# Side-chain swaps in a minibinder for a DUF3617 family protein

The target is a DUF3617 family protein from Sphingomonadales.

Target sequence: MTSKLPFAVTAFAAALSAATPAAAAPLSTWYGRYAYSESLGRIGGAPGEGPAAFVDHVLTIGRNGCTLTRQGFQTNQRIRCTVTPQGQSAIVKFYAFDSGAARGPRFSRGQPLLTLTRSGPRLLTRWQGVTRMDGTRPTQVAFRRQ

Starting minibinder sequence: DPEYEEEVILRLRRGRRFTALLRLRRDGEVEFGFYPAEDDDRPITPEELEEILRLIFRALREFRRRHQ

Folding the sequences together gives this model.
Amino acid sequence: MTSKLPFAVTAFAAALSAATPAAAAPLSTWYGRYAYSESLGRIGGAPGEGPAAFVDHVLTIGRNGCTLTRQGFQTNQRIRCTVTPQGQSAIVKFYAFDSGAARGPRFSRGQPLLTLTRSGPRLLTRWQGVTRMDGTRPTQVAFRRQ
Amino acid sequence: DPEYEEEVILRLRRGRRFTALLRLRRDGEVEFGFYPAEDDDRPITPEELEEILRLIFRALREFRRRHQ
Repeated sequence: MTSKLPFAVTAFAAALSAATPAAAAPLSTWYGRYAYSESLGRIGGAPGEGPAAFVDHVLTIGRNGCTLTRQGFQTNQRIRCTVTPQGQSAIVKFYAFDSGAARGPRFSRGQPLLTLTRSGPRLLTRWQGVTRMDGTRPTQVAFRRQ
Repeated sequence: DPEYEEEVILRLRRGRRFTALLRLRRDGEVEFGFYPAEDDDRPITPEELEEILRLIFRALREFRRRHQ
């Protein structure tokens, strides 16, 4: 007759709180007019005398939709966009050029252009579909609210 | 809150319409841009570019003379 002590397996019932997915911020929290002026440095003229070239970027998000305009040195685009809130960020996506033909790169409908993050009064942007004139896609460009 | 004190807008017709901008920033920098109409996606030709830049630089000299 062999007696063995029974193993008491204590089941620890951990109360796992199901984490509810964080709701995306309402679209209206992104409403505003935001601007960034891209400087291209001096172009032409005698050394130190040429004017600095620029491209102005204006993102407008409102009840009537999303518009991204890019105007300046050899650039003239008006883009209708959509905005998809995603957690604490939002994705600006290409929908169509507002007036048909456009000066600059072509995009596909639904193509991500910018990812937005708020930082106080600034709108930080990570560039995806759009580029600076030098072809770069910066990871963090501040747009100023107007 | 504007970053610039004065803006000059030029409307040009050289076979097609162009917009050219000159602006004086608060830090004293003069900036420029130019582009055809937004529905005109034809490349800017070298001849167009040379003419536009010549007109911009003429306007820049006048702008600087008025502010010196």

All structures and effects on binding described here come from computational prediction, not from laboratory measurement.

## F57L

If F57L is made, binding is likely to be poorer than with the starting design, our incumbent (the best design so far). In the binder's helix, Phe57 rests against the target's loop residues Gly44, Gly45 and Pro51. The leucine candidate cannot be placed reliably, so its contacts are unknown. Glycines leave backbone exposed, which a flat ring may cover better than a smaller, branched side chain. Phe57 stays.

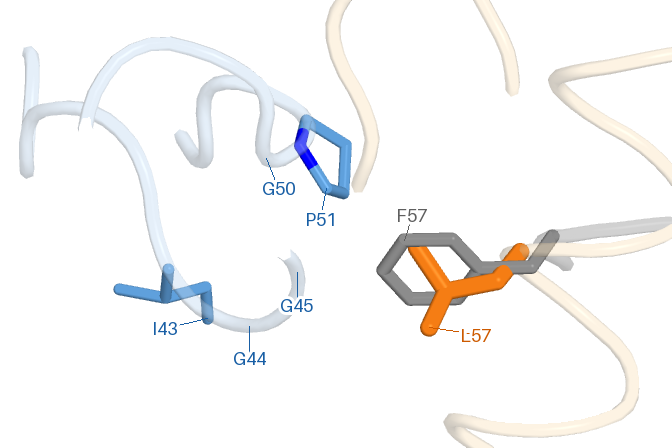
F57L, with the old side chain in gray, the new one in orange, and target residues including Gly44, Gly45 and Pro51 in blue. Only one of the repeated predictions is pictured each time, with dashes for its possible hydrogen bonds; the text follows the consensus of the predictions, so the two can differ.

## R23L

Predicted binding by the R23L candidate trails far behind that of the incumbent. Arg23, on the binder's second strand, forms a salt bridge with target Asp56, hydrogen bonds to target Ser37 and lies against target Phe54. No dependable binding arrangement emerges with leucine, which is hydrophobic but cannot supply either polar interaction. The swap is dropped.

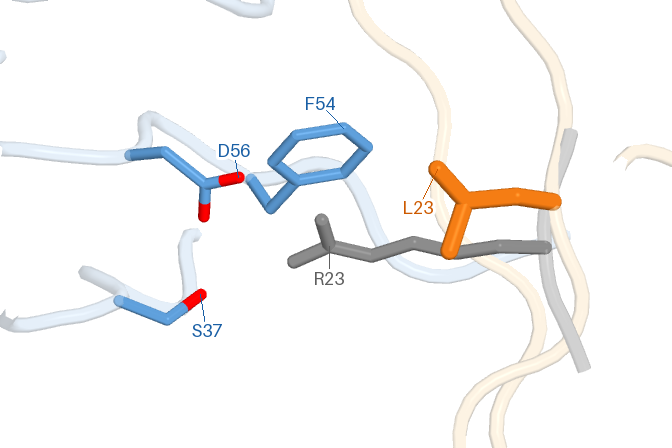
R23L, laid onto the earlier design's pose, beside target Ser37, Phe54 and Asp56.

## F32L

The complex with the binder bearing F32L is likely much looser than with the incumbent. Phe32, on the third strand, nestles among target Ile43, Pro51, Ala52, Ala53 and Phe73, while its backbone hydrogen bonds to target Ala52 and Phe54. The candidate's position is uncertain, but leucine plausibly underfills this hydrophobic patch. Phe32 is retained.

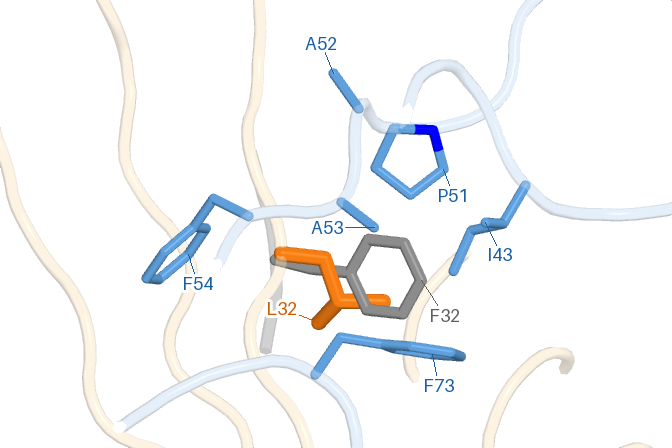
F32L among target Ile43, Pro51, Ala52, Ala53, Phe54 and Phe73.

## V30A

With V30A, binding is likely to be far poorer. Binder Val30 helps pair the third strand with the target through a backbone hydrogen bond to Ala52. Alanine could make the same bond, yet the candidate yields no trustworthy complex. The contacts leave the loss unexplained, and the incumbent stands.

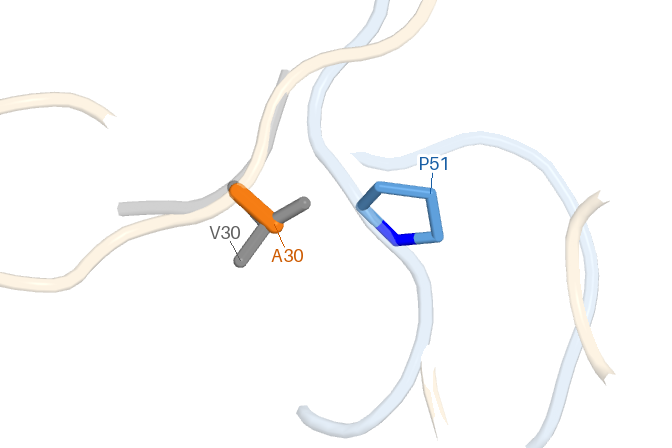
V30A next to target Pro51.

## Y35S

Modelled binding by the Y35S candidate falls short of the incumbent's. On the third strand, Tyr35 spreads across target Gln71, Gly72, Thr75 and Asn76, whereas serine reaches only Asn76. Binder Arg64 also loses its hydrogen bond to the backbone of target Glu49. Even this polar surface seems to favor a broad ring over a small hydroxyl side chain, so tyrosine stays.

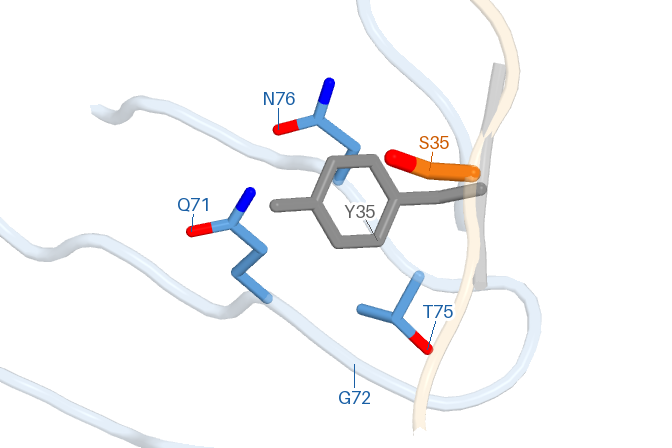
Y35S with target Gln71, Gly72, Thr75 and Asn76.

## D41G

The D41G complex is likely about as tight as the incumbent's. Asp41, in a binder loop, touches target Ala101 and forms a salt bridge with target Arg106; glycine merely grazes target Arg103. Elsewhere, binder Asp39 gains contact with target Gly100, and binder Arg23 loses its bond to target Ser37. The loop's salt bridge appears dispensable, but without a gain the swap is not adopted.

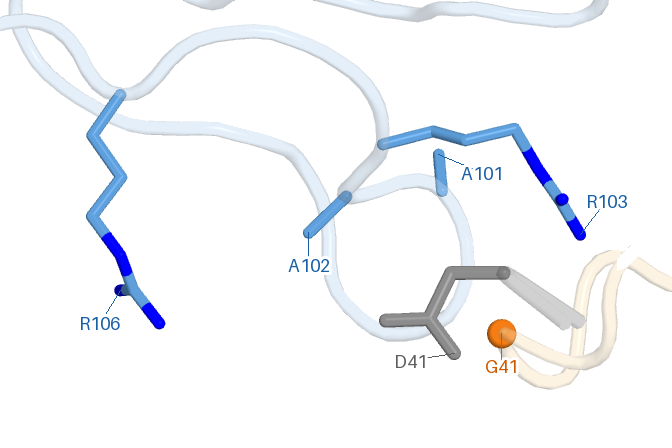
D41G near target Ala101, Ala102, Arg103 and Arg106.

## I44L

If I44L is made, weaker binding is expected. Both side chains meet target Gln74 from a binder loop, but hydrogen bonds disappear elsewhere: from the backbone of binder Pro36 to target Asn76, and from binder Arg64 to target Glu49. Moving the side chain's branch point may subtly alter how the binder sits. Ile44 is kept.

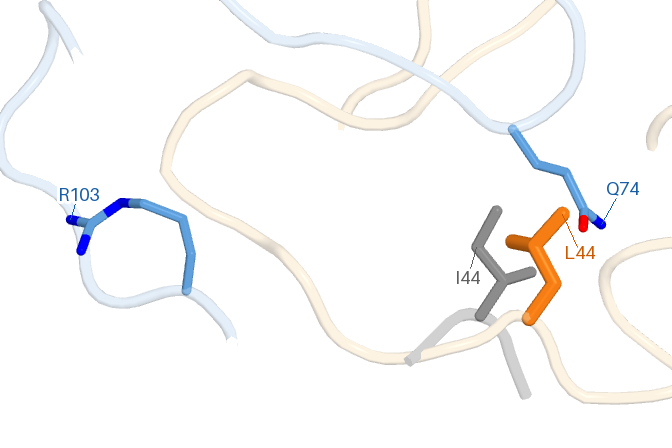
I44L beside target Gln74 and Arg103.

## P36V

Computed binding by the P36V candidate resembles that of the incumbent. Valine preserves this third-strand position's backbone hydrogen bond to target Asn76 but gives up proline's contact with target Arg103. The backbone bond between binder Phe34 and target Gly72 also goes. Proline's rigid ring seems unnecessary here, though the incumbent remains unchanged.

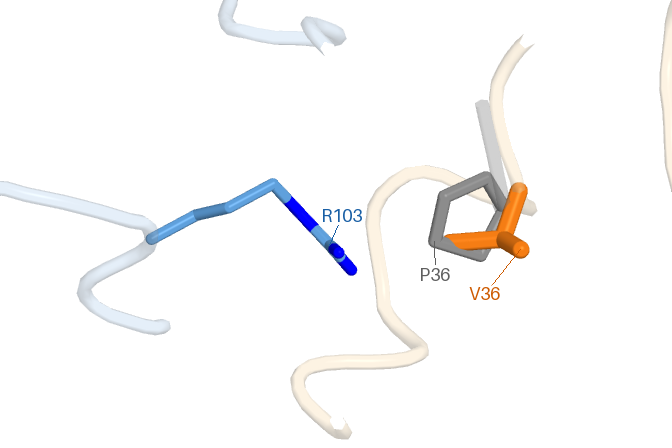
P36V next to target Arg103.

## G33D

The binder bearing G33D likely forms a far looser complex. Gly33, on the third strand, only brushes target Phe54, Gly72 and Phe73, and the aspartate candidate has no reliable placement. Both neighbors of Gly33 bond to the target's backbone, so there may be little room for a side chain, especially a charged one that must shed water. Glycine stays.

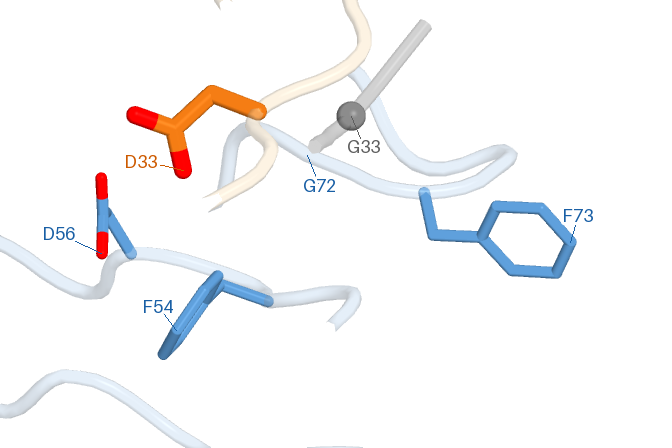
G33D with target Phe54, Asp56, Gly72 and Phe73.

## R23A

Making R23A is likely to weaken binding greatly. A methyl group cannot reproduce arginine's reach to target Ser37, Phe54 and Asp56, and the prediction settles on no convincing complex. Since leucine and alanine both fare badly, the missing ingredient is probably arginine's length and charged tip. Arg23 is retained.

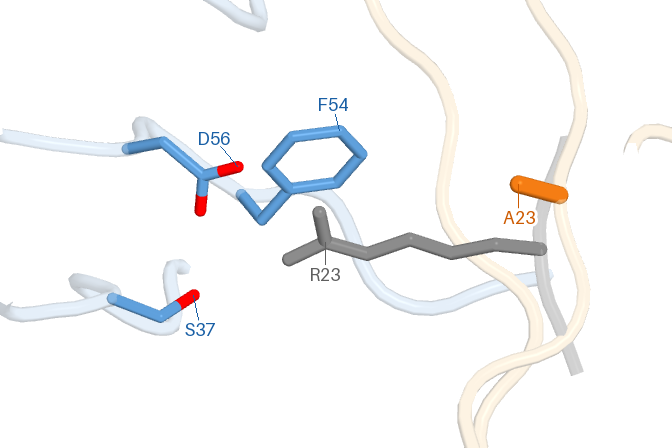
R23A, superimposed on the earlier design's pose, with target Ser37, Phe54 and Asp56.

## E31R

Predicted binding by the E31R candidate surpasses that of the incumbent. Arginine lies against target Ala52 and Phe54 from the third strand, as glutamate does. Elsewhere, binder Arg23 and Pro36 lose their hydrogen bonds to target Ser37 and Asn76, respectively, and binder Tyr35 leaves target Gly72.

These contacts do not explain the gain. One possibility is that a positive charge better suits a target strand carrying Asp56, although no new salt bridge appears. The E31R candidate becomes the incumbent.

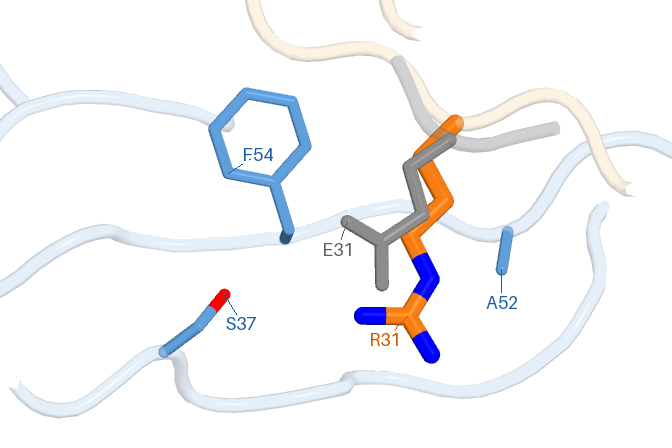
E31R near target Ser37, Ala52 and Phe54.

## R58Q

With R58Q added to the new incumbent, the complex is likely about as tight as before. Neither arginine nor glutamine makes lasting contact with the target from this helix position, which is consistent with a neutral result. The swap is not carried forward.

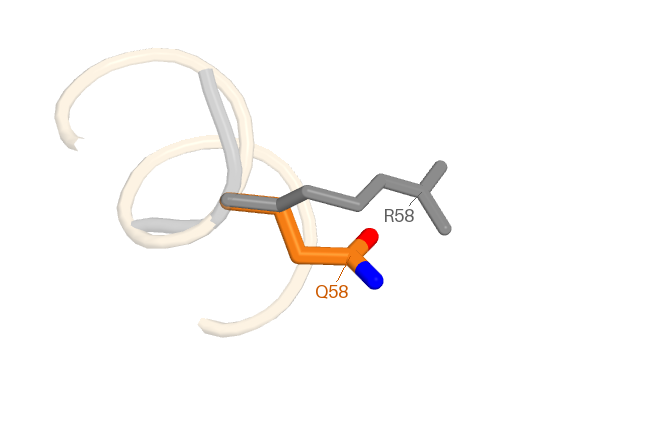
R58Q, with no target residue near enough to draw.

## V30A on the E31R background

If V30A is made alongside E31R, binding is likely to be much poorer. This time the candidate can be placed, and alanine, like valine, touches target Pro51 and bonds to the backbone of target Ala52. An unchanged set of partners can thus hide a large predicted loss, perhaps because alanine covers less surface. The swap is again rejected.

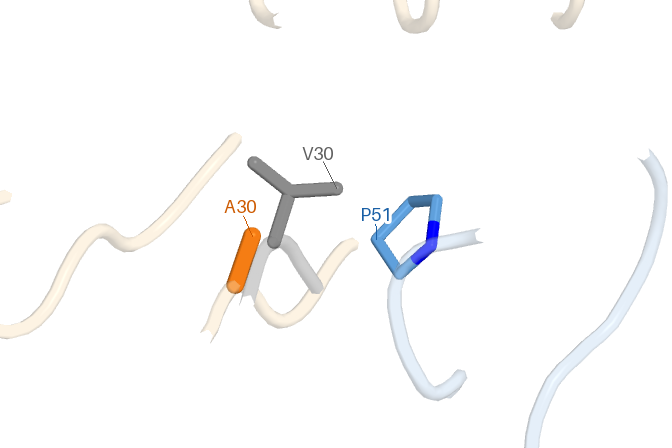
V30A in the E31R background, beside target Pro51.

## F57W

Modelled binding by the F57W candidate lags far behind the incumbent's. Binder Phe57 now sits against target Gly44 and Pro51, while tryptophan leaves the binding arrangement unresolved. With both a smaller aliphatic residue and a larger aromatic one disfavored, this spot appears to select for size and shape. Phenylalanine stays.

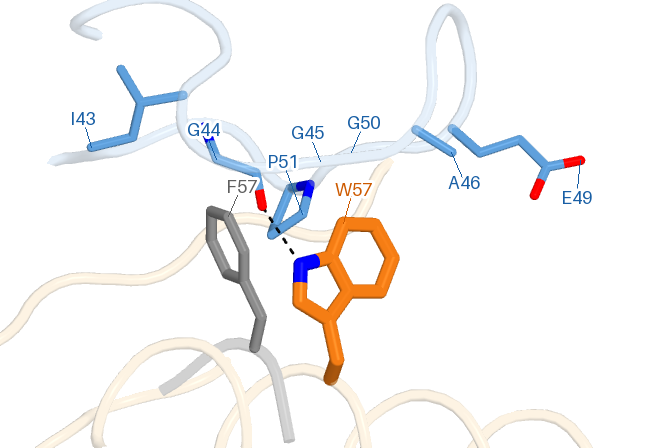
F57W among target residues including Ile43, Gly44, Gly45 and Pro51.

## R64L

The complex bearing R64L is likely much looser than the incumbent's. In this background, neither residue holds a steady target contact from the binder's helix, although the salt bridge between binder Glu38 and target Arg78 disappears. Local contacts offer no explanation; an indirect effect on the binder's fold or seating is possible. Arg64 is kept.

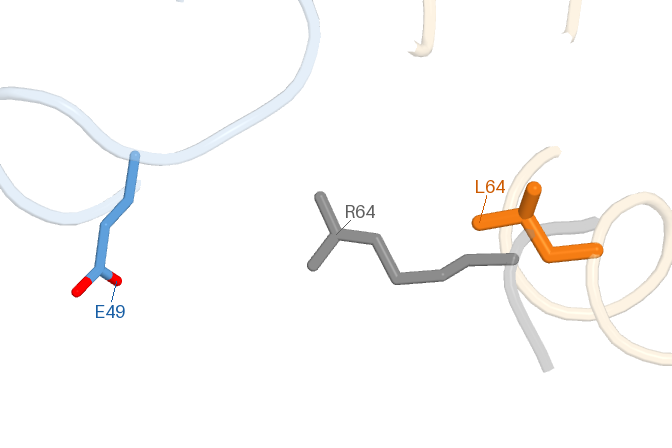
R64L near target Glu49.

## E38D

With E38D, binding is likely to be comparable. The shorter side chain in this binder loop trades the salt bridge with target Arg78 for a hydrogen bond to target Asn76, while still touching target Gly100. One polar interaction may compensate for the other. The incumbent keeps Glu38.

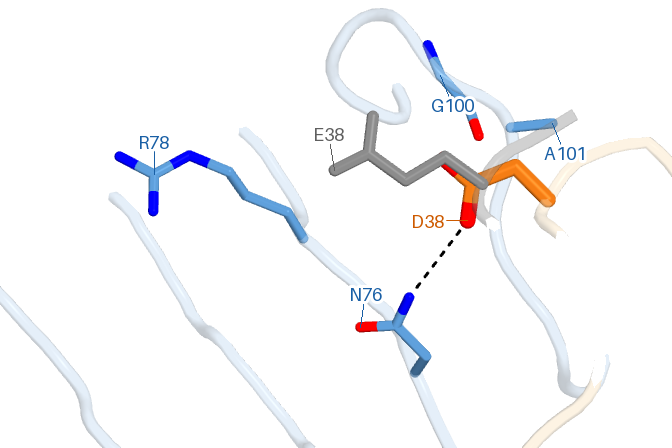
E38D with target Asn76, Arg78, Gly100 and Ala101.

## L60F

Computed binding by the L60F candidate trails that of the incumbent. From the helix, Leu60 touches target Pro51; phenylalanine also reaches target Gly50, and binder Tyr4 gains a hydrogen bond and packing with target Asp56. However, binder Leu21 parts from target Phe54, binder Arg31 from target Ala52, and binder Glu38 from target Arg78. The larger ring may shift the binder, gaining some contacts at the cost of better ones. Leu60 stays.

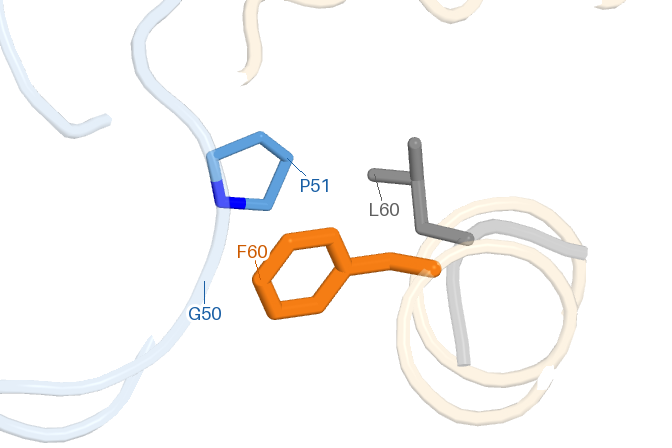
L60F beside target Gly50 and Pro51.

## V30E

The binder bearing V30E likely forms a tighter complex than the incumbent. Glutamate keeps valine's contact with target Pro51 and its backbone bond to target Ala52, while neighboring binder Glu29 loses its salt bridge with target Arg42.

The contacts do not account for the improvement. Valine and glutamate both outperform alanine, so atoms beyond a single methyl group may matter, and glutamate's charge might also suit the vicinity of target Arg42. This candidate becomes the incumbent.

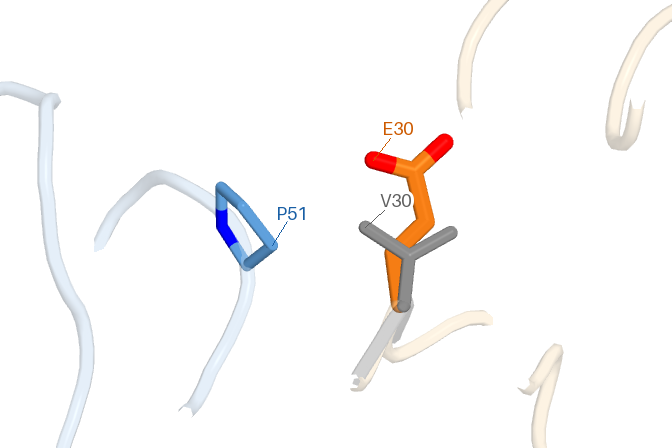
V30E next to target Pro51.

## D41N

If D41N is made, binding is likely to stay about the same. In this incumbent, the binder's loop residue Asp41 only skims target Arg103, and asparagine does likewise. Binder Leu21 loses contact with target Gln71. As with glycine, removing the charge seems to matter little, and the swap is not adopted.

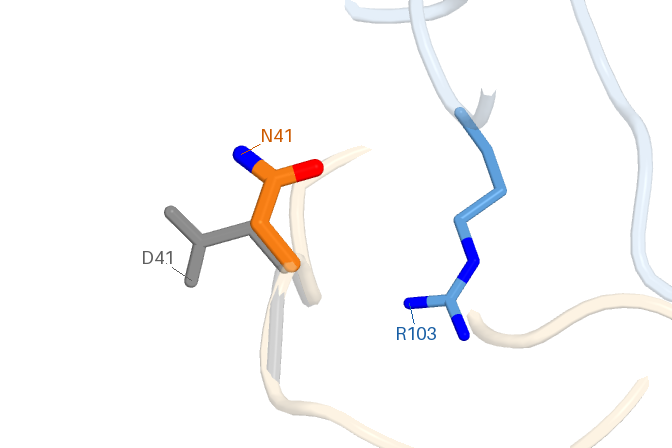
D41N near target Arg103.

## The final design: E31R/V30E

The best design overall carries E31R/V30E. It is predicted to bind far better than the starting design, and its interface is modelled with confidence.

Final sequence: DPEYEEEVILRLRRGRRFTALLRLRRDGEERFGFYPAEDDDRPITPEELEEILRLIFRALREFRRRHQ

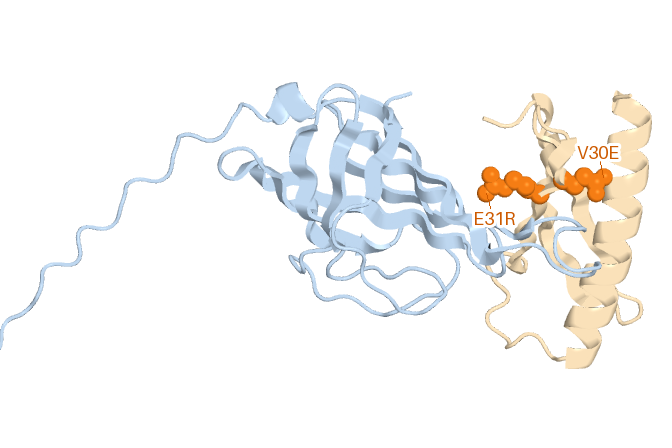
The whole final complex, with the target in pale blue, the binder in pale orange and the E31R/V30E side chains as orange spheres.

## What this target wants from a binder

The predictions favor a strand that pairs with the target's backbone: binder Glu30 with target Ala52, binder Phe32 with target Ala52 and Phe54, and binder Phe34 with target Gly72 and Gln74. Along this binder strand, they prefer glutamate at 30, arginine at 31, phenylalanine in the hydrophobic patch at 32 and glycine at 33. Position 35 favors tyrosine, which in the final design hydrogen bonds to target Gln71 and covers target Thr75 and Asn76.

Around that strand, the preferred binder keeps Arg23 for the salt bridge with target Asp56, Ile44 against target Gln74, and Phe57 and Leu60 against target Pro51. Binder Arg64 is also worth preserving, despite having no steady partner. Binder positions 36, 38, 41 and 58 tolerate the swaps tried, without predicted benefit.

The predictions argue against shrinking binder residues 30, 32 or 35, placing aspartate at 33, replacing the arginines at 23 or 64 with aliphatic side chains, moving the branch at 44, resizing 57 in either direction, or enlarging 60.